Client: The target is a treble clef zinc finger domain-containing protein from Bacillaceae.

Target sequence: MDNSLAKRNPALAKQWHETKNGKLNPFDITFGSGKKVWWKCEKGHEWEASPVHRNKGTGCPYCSNKKVCIDNCLATLNPGISKEWHNMLNIS

Starting nanobody, numbered sequentially along the chain: QVQLQESGGGLVQAGGSLRLSCAASGSLFSRYNFGWYRQAPGKQRELVAAILSGGFAFYANSVKGRFTISRDNAANTVYLQMNSLKPEDTAVYYCNVWRYSYLRPEDDYWGQGTQVTVSS

Folding the sequences together gives this model.
Amino acid sequence: MDNSLAKRNPALAKQWHETKNGKLNPFDITFGSGKKVWWKCEKGHEWEASPVHRNKGTGCPYCSNKKVCIDNCLATLNPGISKEWHNMLNIS
Amino acid sequence: QVQLQESGGGLVQAGGSLRLSCAASGSLFSRYNFGWYRQAPGKQRELVAAILSGGFAFYANSVKGRFTISRDNAANTVYLQMNSLKPEDTAVYYCNVWRYSYLRPEDDYWGQGTQVTVSS
Repeated sequence: MDNSLAKRNPALAKQWHETKNGKLNPFDITFGSGKKVWWKCEKGHEWEASPVHRNKGTGCPYCSNKKVCIDNCLATLNPGISKEWHNMLNIS
Repeated sequence: QVQLQESGGGLVQAGGSLRLSCAASGSLFSRYNFGWYRQAPGKQRELVAAILSGGFAFYANSVKGRFTISRDNAANTVYLQMNSLKPEDTAVYYCNVWRYSYLRPEDDYWGQGTQVTVSS
């Protein structure tokens, strides 16, 4: 319990993905775990990384310019809405 | 140095609701992380819900959809709204507050607990 991610690094636990980690929450996994889990940053980027790598300083790859995020961010956040918006505009 | 006082426990019939409160003393309430834990007789203490600084909340699977944790920074109080209570929710409920830097713990305090009893 005291060695859990949420206890040892609560700032990092704030980026825990609320839906892609199944039944796991940051109290169920140790601070130093090598298990890859899903994260979500303030800008809505989603990625997998292990707690051990996150605790060593690895951050969001899209915010650090390691990956292109423009289309990925839109597809992750609003993939269906863009299509629905286009279809709604064509209805008349 | 944080002192915690839980209240709002009691006896309730199954299907009922209770609202637990955890009043915290001291400054810097908004920087703290809070959790509600419970311990039934003969069982290990378990997380029920937590709310981190900034308002991020986590729930045990057994209480999702029934319990809601919230915080009121102006009142220095954390709440646990417990709806659709079941006899298996019977336990002593504890408030916990913590802060932790990457290098070392800074604060980790527990309240004295409040009894919740759910009768069938």

Consultant: All structures and binding effects discussed here are inferred by computation, not measured.

Client: What does L52Y+W98V+Y100E do to the binder? L52 in CDR2 rests against target P10, A13 and K14. In CDR3, W98 touches target K7 and F27 and hydrogen-bonds to the A6 backbone, while Y100 meets R8 and P10.

Consultant: Predicted binding is far weaker, and the mutant has no reliable placement. Shrinking W98 plausibly removes both packing and a hydrogen bond, but the three effects cannot be separated. The starting design remains the template, the best so far, on which each mutant is built.

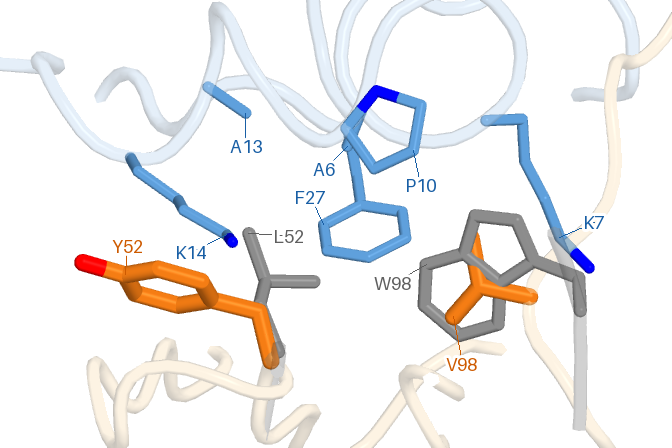
W98V and L52Y overlaid on the earlier pose, with old side chains gray, new ones orange and target residues, including K7, P10 and F27, blue. These views use one predicted model apiece and draw its polar contacts as dashes; the text goes by what most predictions agree on, which may be fewer bonds.

Client: What about R31T+A57T+D107E, one in each CDR? None of these binder residues steadily touches the target.

Consultant: This mutant ranks higher and becomes the template, carrying all three substitutions forward. T31 and T57 still make no steady contact, and E107 only grazes target M1. Binder W98 and E106 now reach M1 too, and E106 forms a salt bridge with target R8. The benefit may be indirect, perhaps through loop positioning, and no single substitution can be credited.

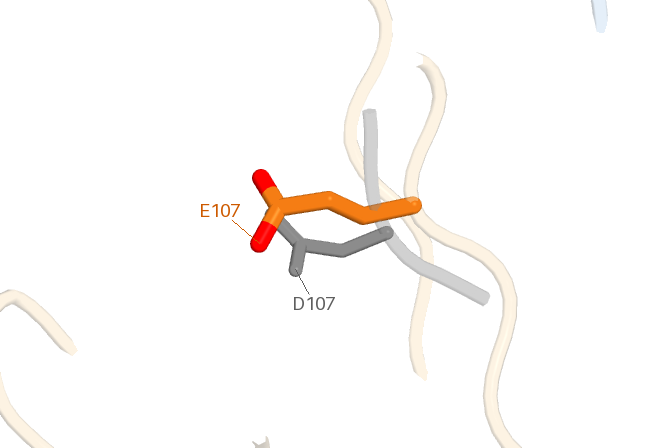
D107E, with no target residue near enough to draw.

Client: And F56Y? This CDR2 phenylalanine lies against target K14.

Consultant: The ranking is about unchanged, so the template stays. Y56 keeps the K14 contact, and its hydroxyl appears neither to help nor to interfere.

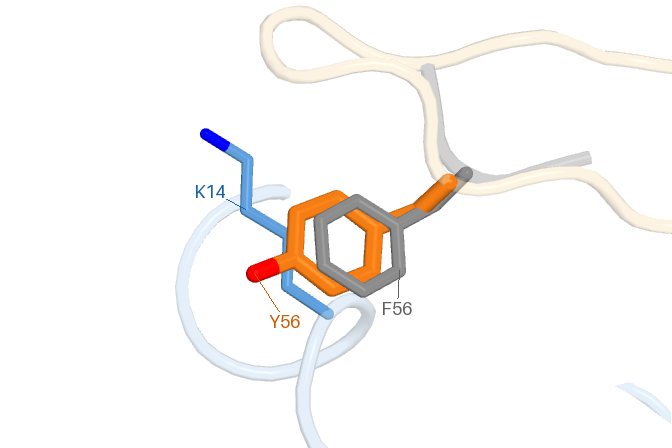
F56Y beside target K14.

Client: How does F58Y fare? F58, also in CDR2, nestles against target W16, P26 and F27.

Consultant: It ranks far lower. Y58 retains those contacts and adds a hydrogen bond to the target's A13 backbone, while binder Y59 loses its backbone bond to target N25. The contacts don't readily explain so large a drop, though this hydrophobic patch may leave little room for a hydroxyl.

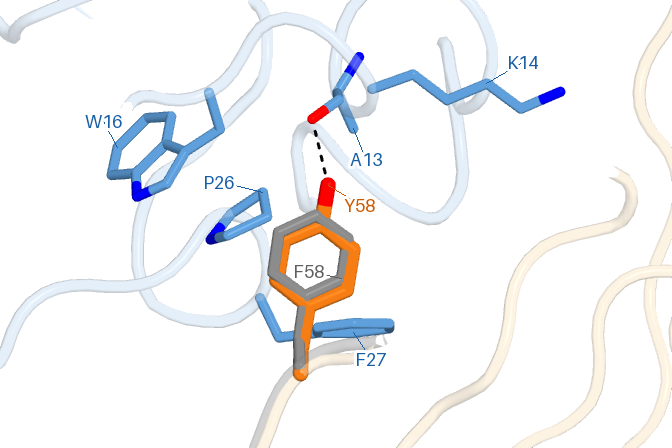
F58Y near target A13, W16, P26 and F27, with the old binder overlaid on the new pose.

Client: Take F56Y+N96Q+D108W. F56 touches target K14. In CDR3, N96 hydrogen-bonds to target K7, and D108 forms a salt bridge with K7 while touching M1 and bonding to its backbone.

Consultant: The combination is predicted to impair binding severely, with no dependable binding geometry. F56Y alone is neutral, so suspicion falls on the two K7 partners. Tryptophan cannot form the salt bridge, and the longer glutamine may misplace its amide.

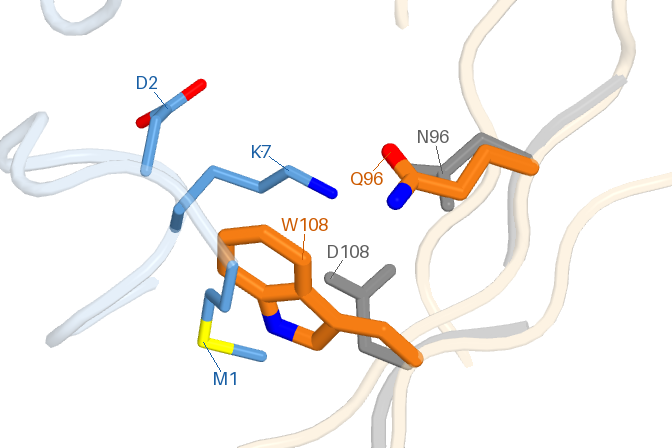
D108W and N96Q overlaid on the earlier pose near target M1, D2 and K7.

Client: What happens with E107T, at the CDR3 residue that grazes target M1?

Consultant: Predicted binding is much the same, and E107 stays. T107 has no steady partner, and the binder shifts. W98 and E106 leave target M1, and the E106 salt bridge to R8 goes. Meanwhile W98 bonds to the target's K7 backbone, Y100 touches K7, and L103 reaches target F31. These gains may offset the losses.

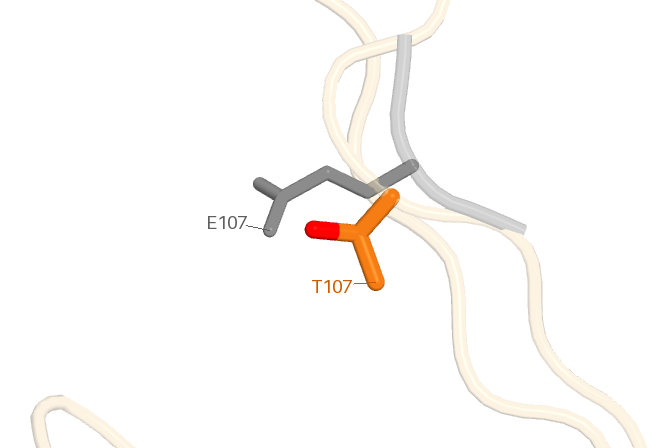
E107T, with the old binder overlaid on the new pose and no target residue near enough to draw.

Client: And L52I+F58L+Y100F? In the template, L52 touches target A13 and K14, F58 sits against W16, P26 and F27, and Y100 meets P10.

Consultant: This one ranks much lower. The binder shifts, putting I52 on target P10, L58 on A13 and F27, and F100 on K7 and R8. Despite some new contacts elsewhere, S53 loses both hydrogen bonds to target K14, and A50 leaves F27. Together, these conservative-looking substitutions seem to disturb the fit of CDR2.

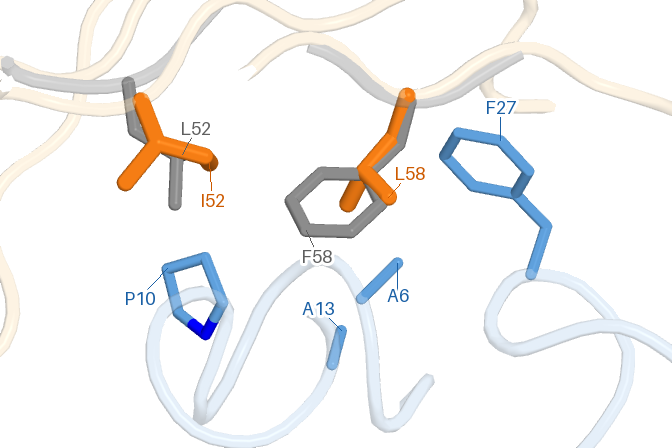
F58L and L52I near target A6, P10, A13 and F27, with the old binder overlaid on the new pose.

Client: Consider S53Y+F58Y+W98Y. S53 in CDR2 makes two hydrogen bonds with target K14, and F58 lies against W16, P26 and F27. W98 touches target M1, K7 and F27 and bonds to the A6 backbone.

Consultant: Predicted binding is much weaker, and no trustworthy arrangement emerges. F58Y is already very costly alone, so this says little about the other two tyrosines.

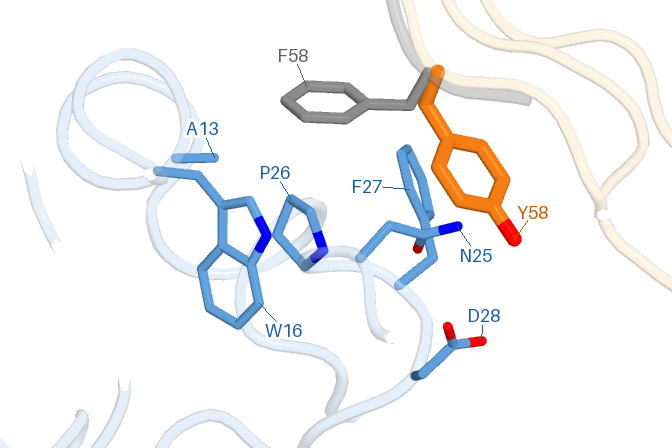
F58Y overlaid on the earlier pose near target W16, P26 and F27.

Client: How about L52I+N96E+Y100R? L52 contacts target A13 and K14, N96 bonds to K7, and Y100 rests on P10.

Consultant: The mutant ranks far below the template. In a shifted pose, I52 touches target P10 and K14, and R100 sits near the similarly charged R8. E96 gains a salt bridge to target K7, but both it and D108 lie near the acidic D2. Binder W98 also loses its bond to the A6 backbone. Crowded negative charge or altered packing could be responsible, but no substitution is isolated here.

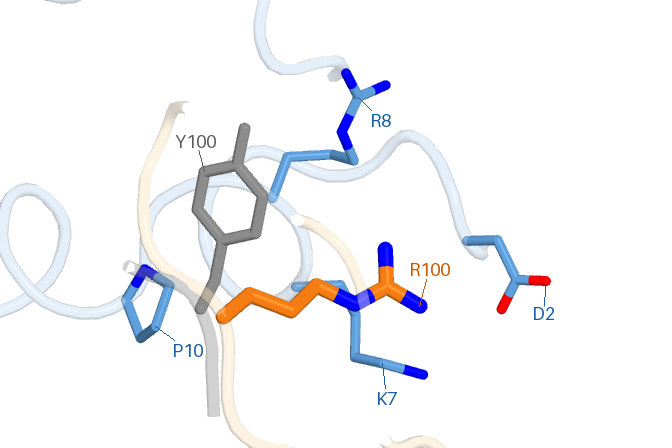
Y100R near target D2, K7, R8 and P10.

Client: What of N33T+F56I+F58S? N33 in CDR1 touches target P10, F56 touches K14, and F58 meets W16, P26 and F27.

Consultant: These are predicted to impair binding greatly, leaving the binder's position uncertain. Serine probably leaves the hydrophobic patch uncovered, although the other substitutions may contribute.

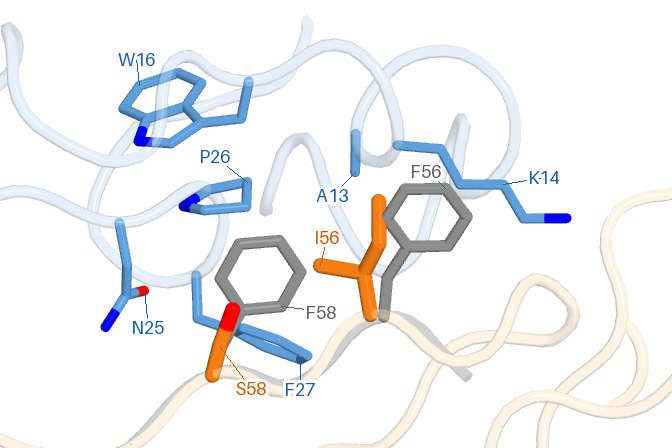
F58S and F56I overlaid on the earlier pose near target K14, W16, P26 and F27.

Client: And F56Q, replacing the ring that lies along target K14?

Consultant: It ranks about level with the template, which is retained. Q56 still touches K14, though binder S53 loses its backbone bond to that lysine. With tyrosine and glutamine both tolerated, the position seems not to need a particular ring, or any ring.

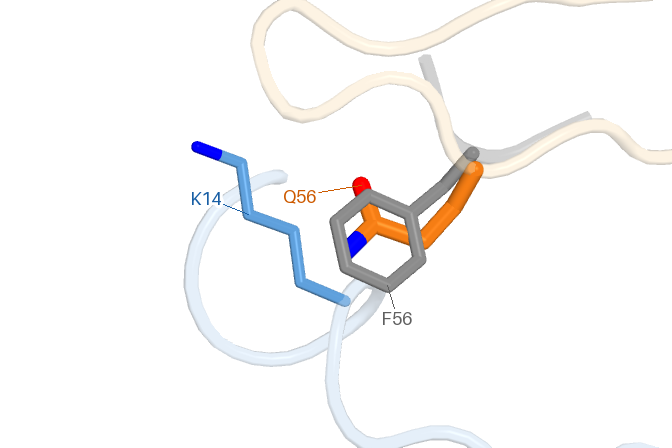
F56Q beside target K14.

Client: What does F58M do at the contact with target W16, P26 and F27?

Consultant: Predicted binding is far weaker, without a credible docked structure. Methionine is hydrophobic but flexible and has no flat face, so hydrophobicity alone appears insufficient here.

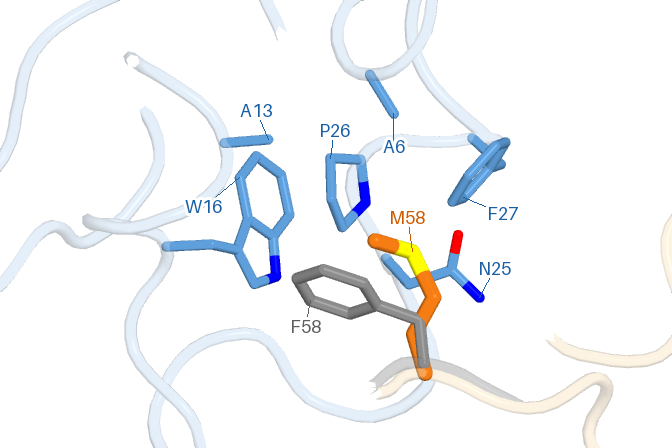
F58M overlaid on the earlier pose near target W16, P26 and F27.

Client: How about E106Y? This CDR3 glutamate touches target M1 and forms the salt bridge with R8.

Consultant: The ranking hardly moves, and E106 stays. Y106 lies against target K7 and bonds to its backbone. The binder loses the W98 contact and D108 bond to M1, along with the Y59 bond to target N25. The R8 salt bridge thus looks replaceable, and losing the N25 bond need not be costly.

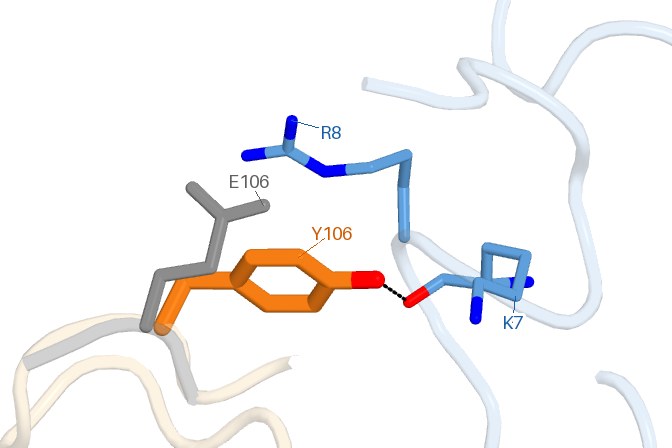
E106Y near target K7 and R8, with the old binder overlaid on the new pose.

Client: And F58L alone, where the ring meets target W16, P26 and F27?

Consultant: It ranks far lower, and its placement is unreliable. Leucine probably cannot reproduce the broad contact that phenylalanine makes with those three rings. This substitution could by itself account for the drop with L52I+F58L+Y100F.

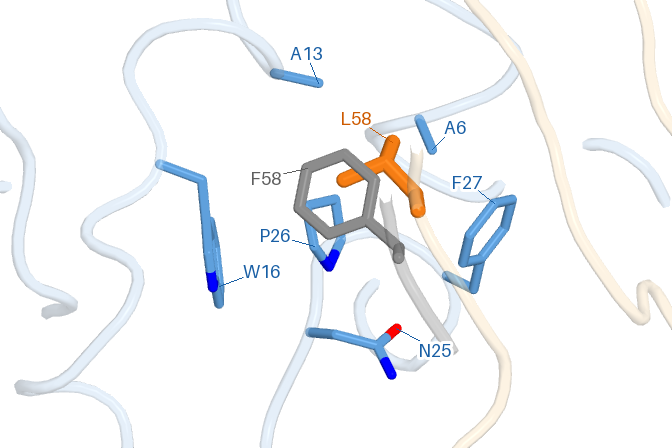
F58L near target W16, P26 and F27.

Client: What about E107V? The glutamate has only its light contact with target M1.

Consultant: Predicted binding is weaker. V107 has no steady partner, W98 and E106 leave target M1, and the salt bridge to R8 disappears. The neutral E107T loses the same contacts, so those losses alone don't explain it. Valine shows none of that mutant's gains, and a polar side chain may better suit this apparently exposed position.

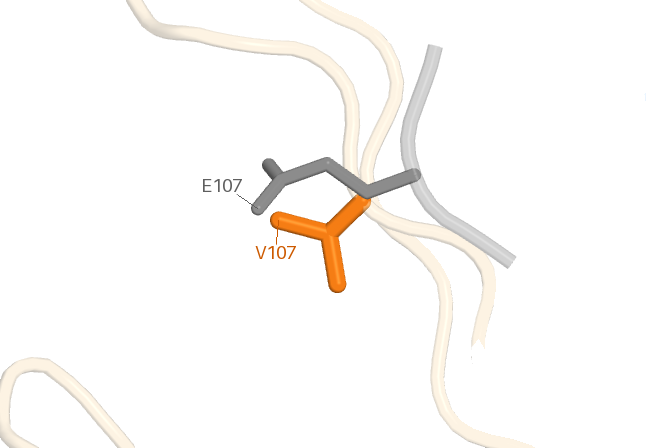
E107V, with no target residue near enough to draw.

Client: How does N33T do alone, at the CDR1 contact with target P10?

Consultant: It is predicted to impair binding sharply, and no convincing complex forms in the model. One contact hardly explains that. Threonine branches close to the backbone and may fit poorly against the proline or disturb neighboring binder residues.

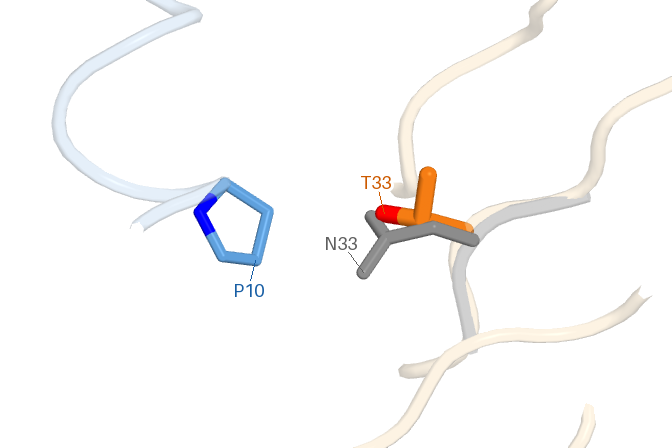
N33T overlaid on the earlier pose beside target P10.

Client: Take S53Q+F58Y+D108T. S53 bonds twice to target K14, and F58 covers W16, P26 and F27. D108 pairs with target K7, touches M1 and bonds to its backbone.

Consultant: This mutant ranks much lower, with its docking unresolved. Threonine gives up the charge that pairs with K7, but F58Y alone suffices for a large drop, so the other effects remain unknown.

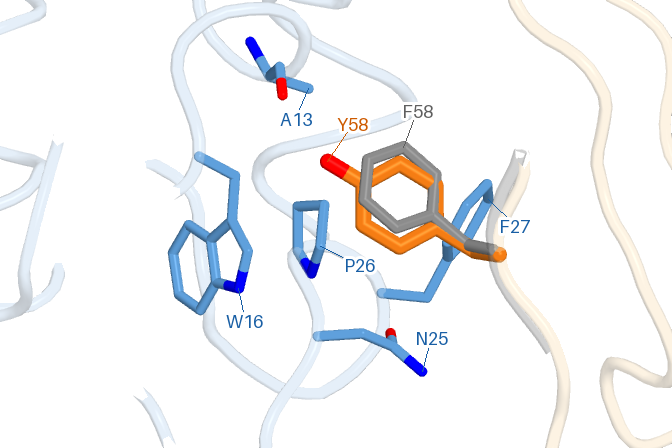
F58Y overlaid on the earlier pose near target A13, W16, P26 and F27.

Client: And Y100R by itself, replacing the CDR3 tyrosine on target P10?

Consultant: It is predicted to improve binding and joins the template. R100 keeps the P10 contact, lies along target R8 and hydrogen-bonds to its backbone. The packing and bond apparently outweigh having two positive charges close together. The drop with L52I+N96E+Y100R therefore probably involves L52I, N96E or an interaction among the three.

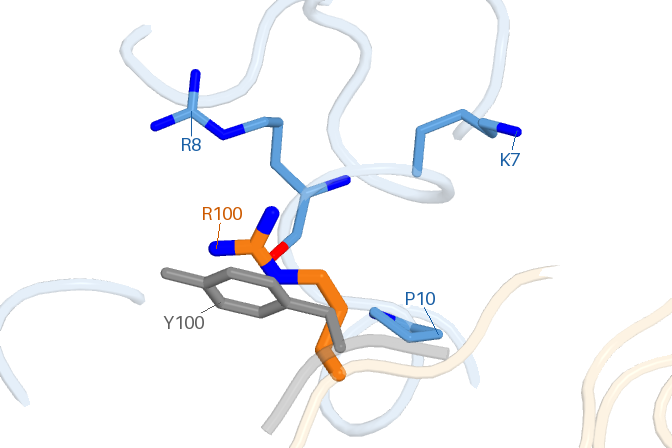
Y100R near target K7, R8 and P10.

Client: What does L52F do? The leucine rests against target A13 and K14.

Consultant: Predicted binding is far weaker. The binder adopts a different pose, with F52 against target E18. The larger, rigid ring probably doesn't fit where leucine meets the helix.

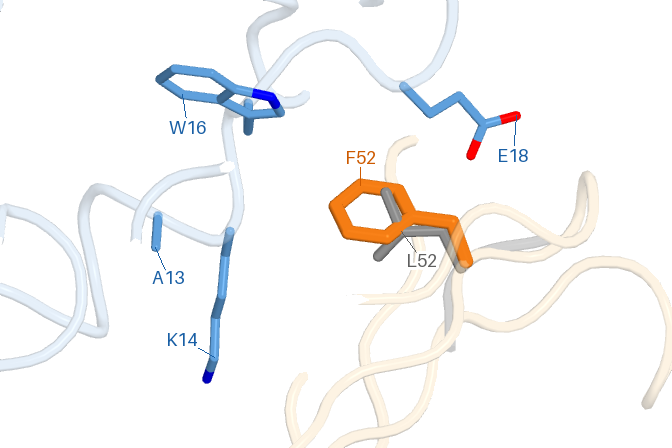
L52F near target A13, K14, W16 and E18, with the old binder overlaid on the new pose.

Client: Which design is best overall?

Consultant: The one carrying R31T+A57T+Y100R+D107E. It ranks far higher than the start, and its interface is predicted with confidence.

Its sequence: QVQLQESGGGLVQAGGSLRLSCAASGSLFSTYNFGWYRQAPGKQRELVAAILSGGFTFYANSVKGRFTISRDNAANTVYLQMNSLKPEDTAVYYCNVWRRSYLRPEEDYWGQGTQVTVSS

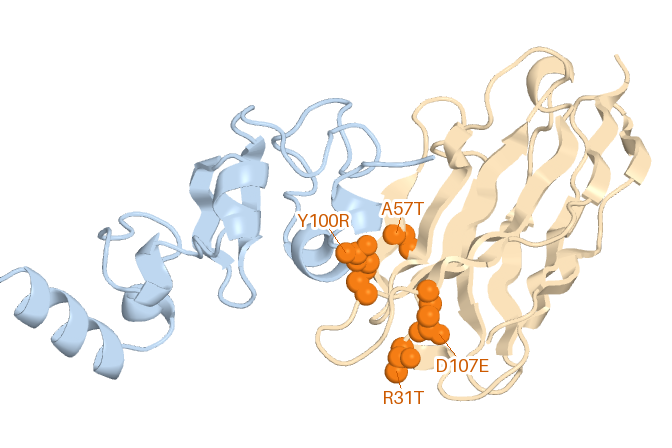
The whole final complex, with the target pale blue, the binder pale orange and side chains that differ from the start as orange spheres.

Client: What does this target want from a binder?

Consultant: The predictions favor phenylalanine at binder position 58, against target W16, P26 and F27, with binder L47 and A50 also touching F27. They favor leucine at 52 against target A13 and K14, asparagine at 33 against P10, and arginine at 100, which reaches P10 and the R8 backbone.

The best model also keeps hydrogen bonds from binder S53 to target K14, Y59 to N25, and N61 to K23. Target K7 is held by the amide of binder N96, the charge of D108 and the rings of W98, which also bonds to the A6 backbone. S53, N96, W98 and D108 change only in combinations, so their individual importance is less certain.

Binder position 56 tolerates tyrosine or glutamine, 106 tyrosine, and 107 threonine. The predictions argue against tyrosine, leucine or methionine at 58, phenylalanine at 52, threonine at 33 and, less strongly, valine at 107.